The target is a bacterial ribbon-helix-helix domain-containing protein.

Target sequence: MCHIYASTDPAEYEQITRSVRLHGAVTSVRLERRFWAVLEELAESEGTGLPKFLETLHDEASALHGEVGNFASLLRVVCATYLDRVKQPGRRQVA

Starting nanobody, numbered sequentially rather than by an antibody scheme: AVQLQASGGGFVQPGGSLRLSCAASGFGVVIIGMGWFRQAPGKEREFVSYIFLILRITYYEDSVKGRFTISRDNSKNTVYLQMNSLRAEDTATYYCAAEVISLATLVAVVYWGQGTQVTVSS

Co-folded model of the target and the binder:
């Protein structure tokens, strides 16, 4: 039916669980491999390691929304927004 | 919210050089790119240069290509605009801009700095 789905590399959506330290507690975050790659890039640009980057995101999102009910979902949306902006035409990317 | 502090403007003769810097800080955002715009008196603000911080992809307006270089400090959210071979038509107020993902709304938004004056004159 849809050949587009058949061409997707299964490794791109393989779910990977990593332990994340939030306020001294360790929790598990499960995300698709593609999203972990984007988060690693975002953390590197901030000059921090991924654990510190994720802790900061969680803290600031919690302050804004009270509580983060689904941290993995929040992270996916952040990654999607970033990727959308990277693909915009050059003259429209800032102006 | 995001705060942008631009500096490094000044007076220079044609053919000279200046280096602008812009430091960004904020809460509840992920900074994904930073850039420079300029506005001369009586003209619209125009794009100068932009850098995506993660991929280090850079963009330049055609009139500054080869003369201006945008770069960033890996250890902080600071970008620089090295301006060489300056010309009278480069005279303008230069504005730093930061493109961020807001954690409150999860969409991309742009924040602007106050600007720094660059004057190229004999």
């Amino acid at each position: 039916m849809c050949h587009i789905y058949a061409s997707t590399d299964p490794a791109e959506y393989e779910q990977i669980t990593r332990s994340v330290r939030l306020h001294g507690a360790v929790t598990s975050v499960r995300l698709e491999r593609r999203f972990w790659a984007v988060l690693e890039e975002l953390a590197e640009s901030e000059g921090t390691g991924l654990p510190k980057f994720l802790e900061t995101l969680h803290d600031e999102a919690s302050a804004l929304h009270g509580e983060v009910g689904n941290f993995a979902s929040l992270l996916r949306v952040v990654c999607a927004t970033y990727l959308d902006r990277v693909k915009q035409p050059g003259r429209r990317q800032v102006a | 919210a995001v705060q942008l502090q631009a500096s490094g403007g000044g007076f220079v003769q044609p053919g000279g050089s200046l280096r602008l810097s812009c430091a960004a800080s904020g809460f509840g955002v992920v900074i994904i790119g930073m850039g420079w715009f300029r506005q001369a008196p009586g003209k619209e603000r125009e794009f100068v240069s932009y850098i995506f911080l993660i991929l280090r992809i850079t963009y330049y307006e055609d009139s500054v290509k080869g003369r201006f270089t945008i770069s960033r400090d890996n250890s902080k959210n600071t970008v620089y605009l090295q301006m060489n071979s300056l010309r009278a038509e480069d005279t303008a107020t230069y504005y730093c801009a930061a493109e961020v993902i807001s954690l409150a709304t999860l969409v991309a938004v742009v924040y602007w700095g106050q600007g720094t004056q660059v004057t190229v004159s004999s």

All structures and changes in binding described here are computed predictions, not laboratory measurements.

The first mutant has valine in place of Phe27 in CDR1 and tyrosine in place of Leu103 in CDR3. Predicted affinity falls sharply. In the starting design, Phe27 rests against the target's Glu60, Ala63 and Leu64, while Leu103 meets target Leu57 and forms a backbone hydrogen bond to His65. The mutant cannot be placed reliably on the target, and neither mutation can be blamed alone.

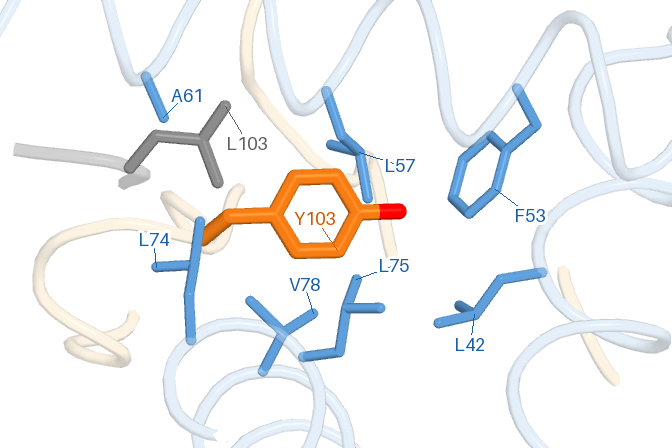
Tyrosine in place of Leu103, overlaid on the earlier pose near target Leu57 and Ala61, with the old side chain gray, the new one orange and target residues blue. Each close-up shows one of several predicted models, with close polar atoms joined by dashes; the text follows the consensus of the predictions, so the two can differ.

With valine in place of Leu106 in CDR3, predicted affinity falls far below that of the start. Leucine reaches the target's Leu74 and Val77 and makes a backbone hydrogen bond to Thr81. No dependable binding mode emerges with valine, which may be too short or awkwardly branched for this hydrophobic stretch of helix.

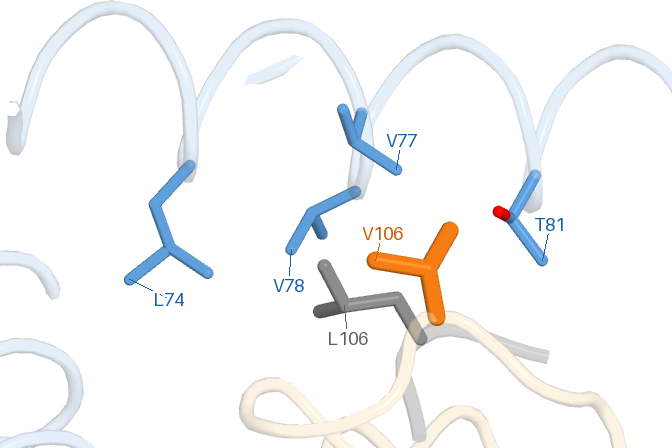
Valine in place of Leu106, overlaid on the earlier pose beside target Leu74, Val77 and Thr81.

Alanine in place of Val110, also in CDR3, leaves predicted affinity about the same. Valine only grazes target Val94 and alanine has no lasting contact, so there seems little to lose. The starting design remains the running best.

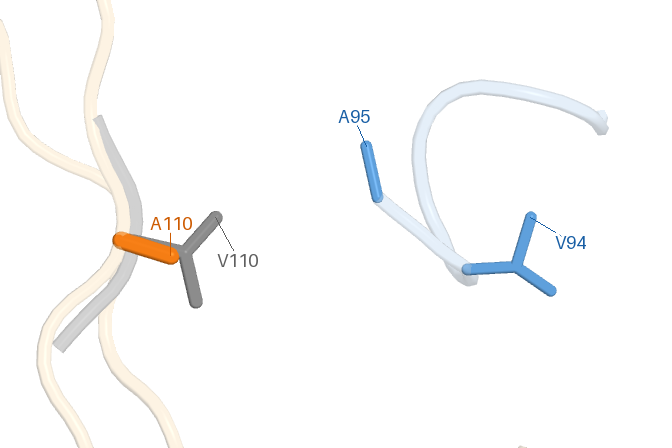
Alanine in place of Val110, near target Val94 and Ala95.

Next comes arginine in place of Leu55 in CDR2. Predicted affinity rises greatly, and this mutant becomes the running best. Leucine lies against target Val86, whereas the long, positively charged arginine forms a salt bridge with target Glu41. The gain could come from that pairing, from removing a poorly suited leucine, or both.

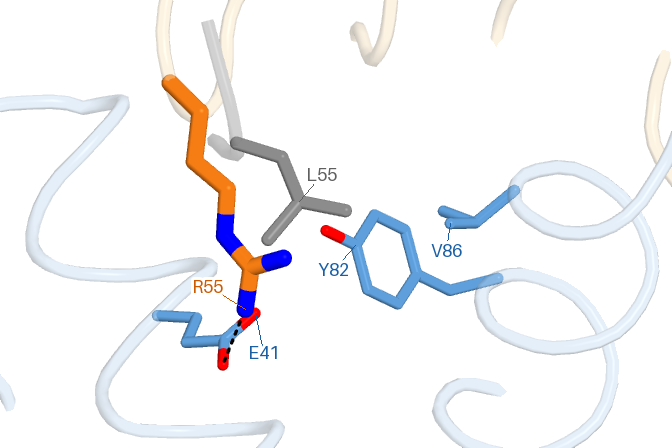
Arginine in place of Leu55, with target Glu41, Tyr82 and Val86.

Valine in place of the neighbouring Ile54 makes predicted affinity rise again, and the mutation is kept. Both side chains sit against the target's Glu41, Leu42, Ser45 and Tyr82, and the binder's framework Phe37 gains contact with target Arg92. Valine, a carbon smaller, may fit the same site more comfortably.

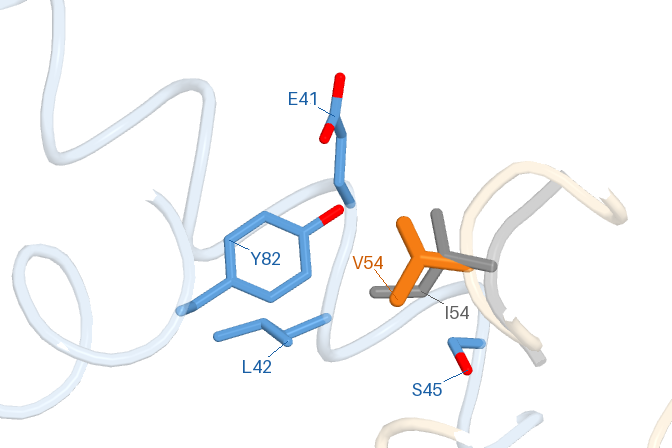
Valine in place of Ile54, among target Glu41, Leu42, Ser45 and Tyr82.

A mutant with valine in place of Leu103 shows a large fall in predicted affinity. Valine retains the contact with target Leu57 and the backbone bond to His65, and also meets Ala61 and Leu64. Binder Ala104 gains a backbone bond to target His65, while binder Phe37 loses target Arg92. These contacts do not explain so large a fall.

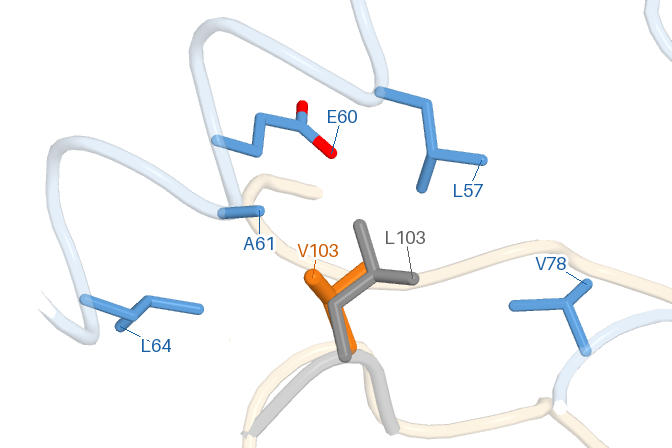
Valine in place of Leu103, near target Leu57, Ala61 and Leu64.

With aspartate in place of Glu99 in CDR3, predicted affinity holds steady. The shorter acid still lies against target Arg85 and forms the salt bridge, although binder Phe37 loses target Arg92. Either length seems able to deliver the negative charge, and the running best keeps glutamate.

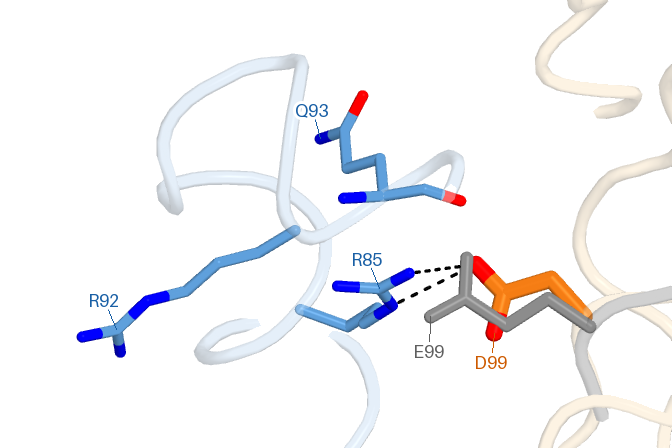
Aspartate in place of Glu99, with target Arg85 and Arg92.

The next mutant combines isoleucine in place of Val30 in CDR1 with glutamine in place of Phe52 in CDR2. Predicted affinity rises, and both are carried forward. Position 30 shifts its hydrophobic contact from target Phe53 to Leu57. Phe52 leans on target Arg85 and Val86, but glutamine only brushes Val86, and binder Phe37 loses target Arg92. The larger isoleucine may fill its site better, though the mutations' effects cannot be separated.

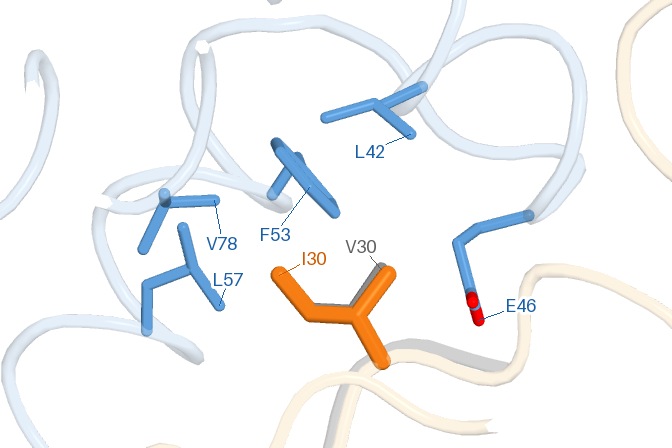
Isoleucine in place of Val30, near target Leu42, Phe53 and Leu57.

Phenylalanine in place of Leu103, together with methionine in place of Leu106, makes predicted affinity fall. On the target, position 103 adds Glu60 to Leu57, position 106 adds Leu74 and Val78 to Val77, and their backbone bonds persist. Binder Ile30 moves from target Leu57 to Phe53. Touching more residues does not ensure a better modelled fit.

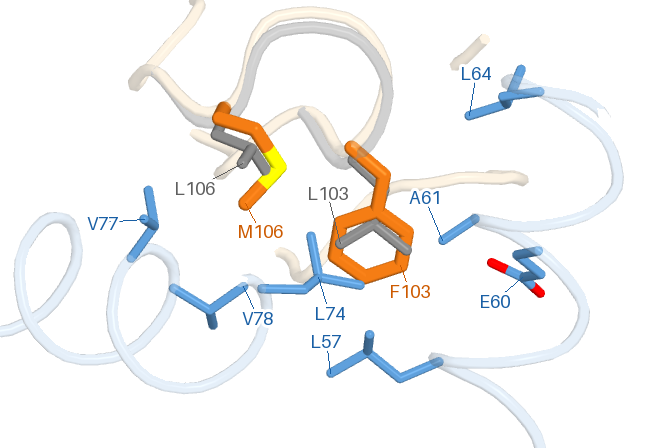
Phenylalanine in place of Leu103 and methionine in place of Leu106, with target Leu57, Glu60, Leu74 and Val77.

Aspartate in place of Val110 brings no appreciable change in predicted affinity and is not kept. Valine's faint contact with target Ala95 disappears, with nothing steady replacing it. The charge is probably tolerated because it lies at the rim of the interface.

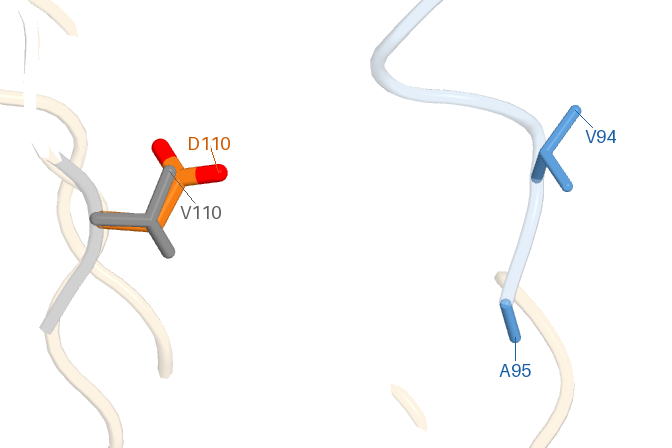
Aspartate in place of Val110, beside target Val94 and Ala95.

With tryptophan in place of Ile32 in CDR1, predicted affinity falls steeply. Isoleucine nestles against the target's Tyr82 and Arg85, while the mutant has no convincing bound arrangement. The bulky indole plausibly cannot fit a site suited to a compact hydrophobic side chain.

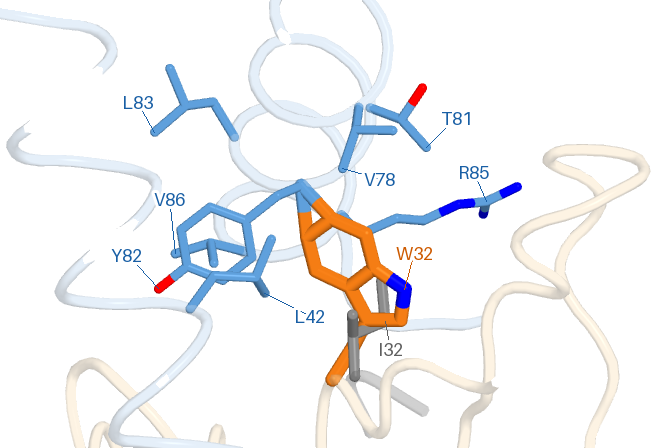
Tryptophan in place of Ile32, among target Thr81, Tyr82, Arg85 and Val86.

Another mutant pairs asparagine in place of Leu53 in CDR2 with phenylalanine in place of Leu103. The fall in predicted affinity is large. Position 53 only skims target Ser45 before and after, while phenylalanine keeps leucine's contacts and adds target Glu60 and Ala61. Binder Ile30 trades target Leu57 for Phe53, and the binder's framework Arg72 loses a hydrogen bond to target Ser45. These indirect changes may contribute, but neither mutation is isolated.

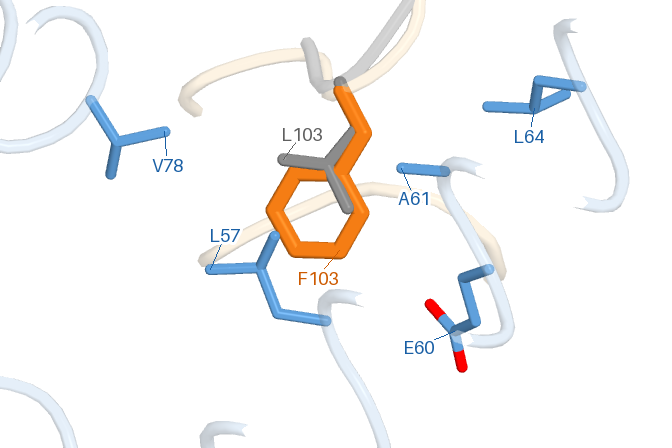
Phenylalanine in place of Leu103, near target Leu57, Glu60 and Ala61.

Threonine in place of Tyr50 in CDR2 and tyrosine in place of Val110 together leave predicted affinity roughly level. Tyr50 lies against target Arg92 and Val94, whereas threonine hardly reaches Arg92. Position 110 exchanges its slight touch on target Ala95 for a hydrogen bond to Arg85. Loss and gain may cancel, or both may be minor, and neither mutation is kept.

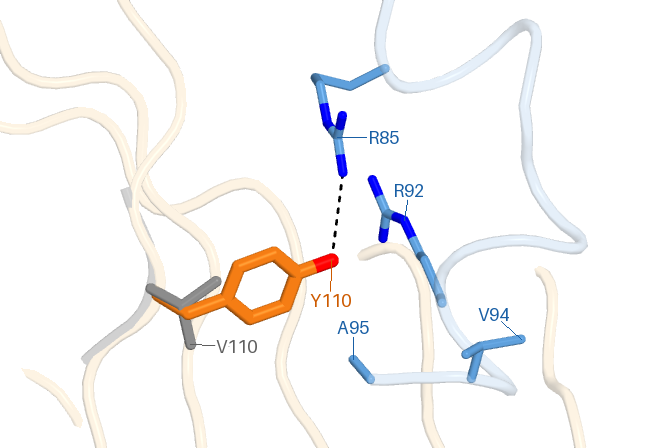
Tyrosine in place of Val110, with target Arg85, Val94 and Ala95.

For aspartate in place of Ile32, predicted affinity falls heavily. No reliable complex is modelled, where isoleucine sits against target Tyr82 and Arg85. Despite the nearby arginine, the site seems to need nonpolar packing, and stripping water from a carboxylate is costly.

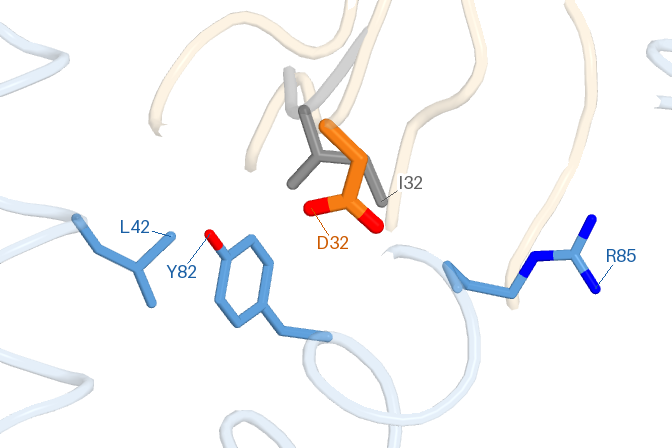
Aspartate in place of Ile32, overlaid on the earlier pose near target Leu42, Tyr82 and Arg85.

The next mutant carries valine in place of Arg55 and, in CDR3, histidine in place of Val107. Predicted affinity is essentially unchanged, so the running best stands. The salt bridge to target Glu41 gives way to a glancing contact with Tyr82, position 107 still only brushes target Thr81, and binder Ala104 gains a backbone bond to target His65. Either something compensates for the bridge, or arginine's earlier gain owes much to removing leucine.

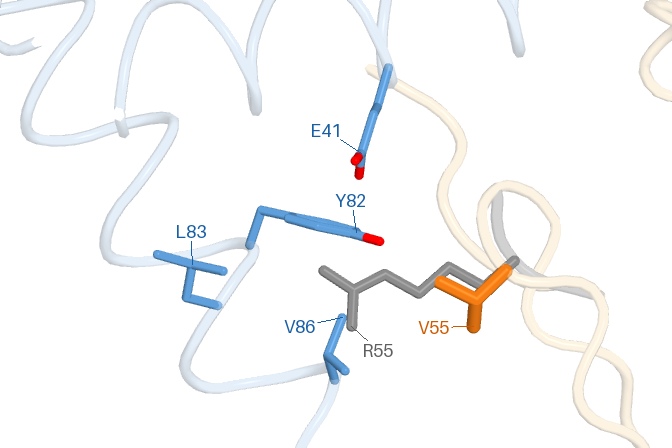
Valine in place of Arg55, with target Glu41, Tyr82 and Val86.

With histidine in place of Leu103 and threonine in place of Ala108, both in CDR3, predicted affinity falls sharply. In the running best, Leu103 engages target Leu57 and His65, and Ala108 sits against target Arg85. The mutant's placement is uncertain. A polar ring at a hydrophobic site, extra bulk at position 108, or both could be responsible.

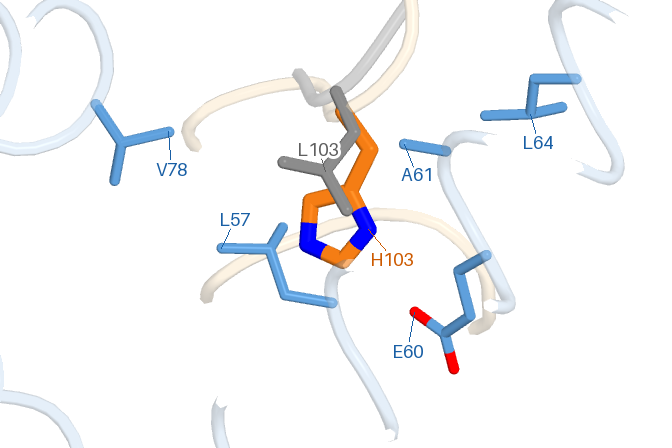
Histidine in place of Leu103, near target Leu57, Ala61 and Leu64.

Phenylalanine in place of Leu103 now comes with threonine in place of Leu106, and predicted affinity falls. Threonine preserves the contact with target Val77 and the backbone bond to Thr81. Phenylalanine spreads from target Leu57 onto Glu60 and Ala61 but loses the bond to His65. Binder Ile30 leaves target Leu57 for Leu42 and Phe53, and binder Ala104 meets target Leu64. Ile30 loses Leu57 in each mutant containing Phe103, suggesting that the ring displaces it.

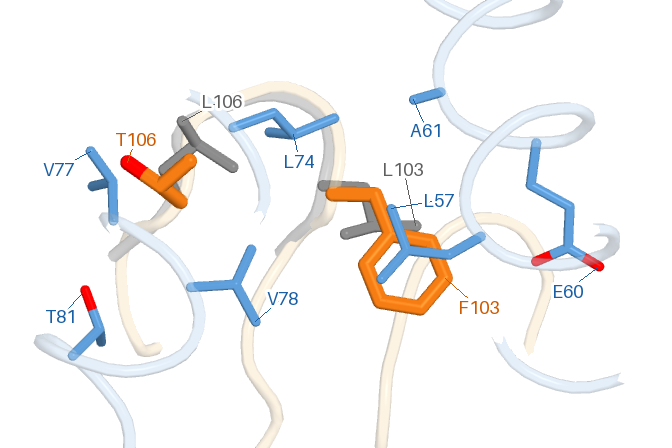
Phenylalanine in place of Leu103 and threonine in place of Leu106, with target Leu57, Ala61, Val77 and Thr81.

Glutamate in place of Tyr50 scarcely moves predicted affinity and is not retained. Packing against target Arg92 and Val94 is replaced by a salt bridge to Arg91, and binder Leu53 gains a backbone bond to target Ser45. This arginine-rich end of the target appears to accept either chemistry.

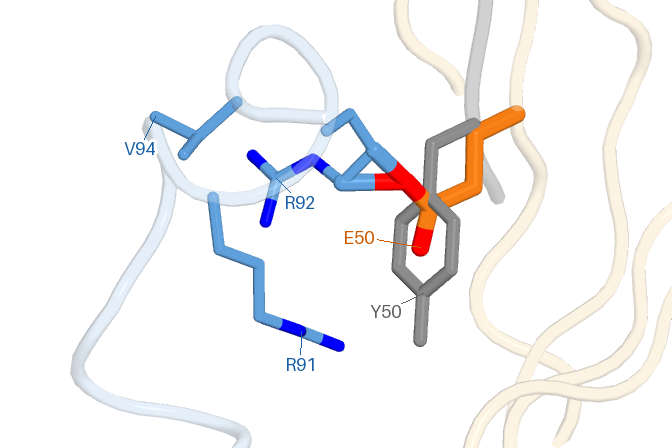
Glutamate in place of Tyr50, beside target Arg91, Arg92 and Val94.

With arginine in place of Ile30 and lysine in place of Arg55, predicted affinity falls a long way. Ile30 touches target Leu57 and Arg55 pairs with target Glu41, but the mutant yields no trustworthy complex. Since lysine preserves the charge at position 55, arginine in the hydrophobic surroundings of position 30 is the likelier cause, though it is not tested alone.

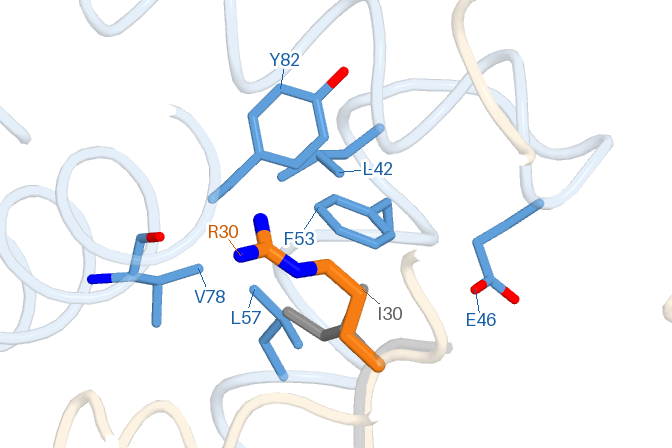
Arginine in place of Ile30, overlaid on the earlier pose near target Leu42, Phe53 and Leu57.

The best design overall carries isoleucine in place of Val30, glutamine in place of Phe52, valine in place of Ile54 and arginine in place of Leu55. Its interface is modelled with confidence, and its predicted affinity is far above that of the start.

Final sequence: AVQLQASGGGFVQPGGSLRLSCAASGFGVIIIGMGWFRQAPGKEREFVSYIQLVRRITYYEDSVKGRFTISRDNSKNTVYLQMNSLRAEDTATYYCAAEVISLATLVAVVYWGQGTQVTVSS

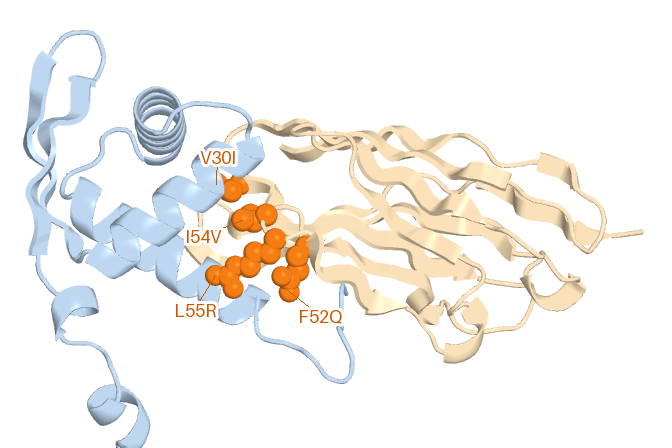
The whole final complex, with the target pale blue, the binder pale orange and side chains that differ from the start as orange spheres.

Against this target, the predictions favor aliphatic side chains of well-matched size on the helices: binder Ile30 and Leu103 at target Leu57, Ile32 at target Tyr82 and Arg85, Val54 at target Glu41, Ser45 and Tyr82, and Leu106 at target Val77. Around these, the best design keeps Phe27 against target Leu64, CDR3 backbone bonds to target His65 and Thr81, and an acid at position 99 facing target Arg85. At binder position 55, arginine is favored over leucine, although its salt bridge may be dispensable. Positions 50 and 110, facing the target's terminal loop, tolerate varied chemistry.

The predictions disfavor a bulky ring or an acid at binder position 32, and shortening Leu103 or Leu106 to valine. On the less direct evidence of paired mutations, they also disfavor rings at position 103 and a positive charge at position 30.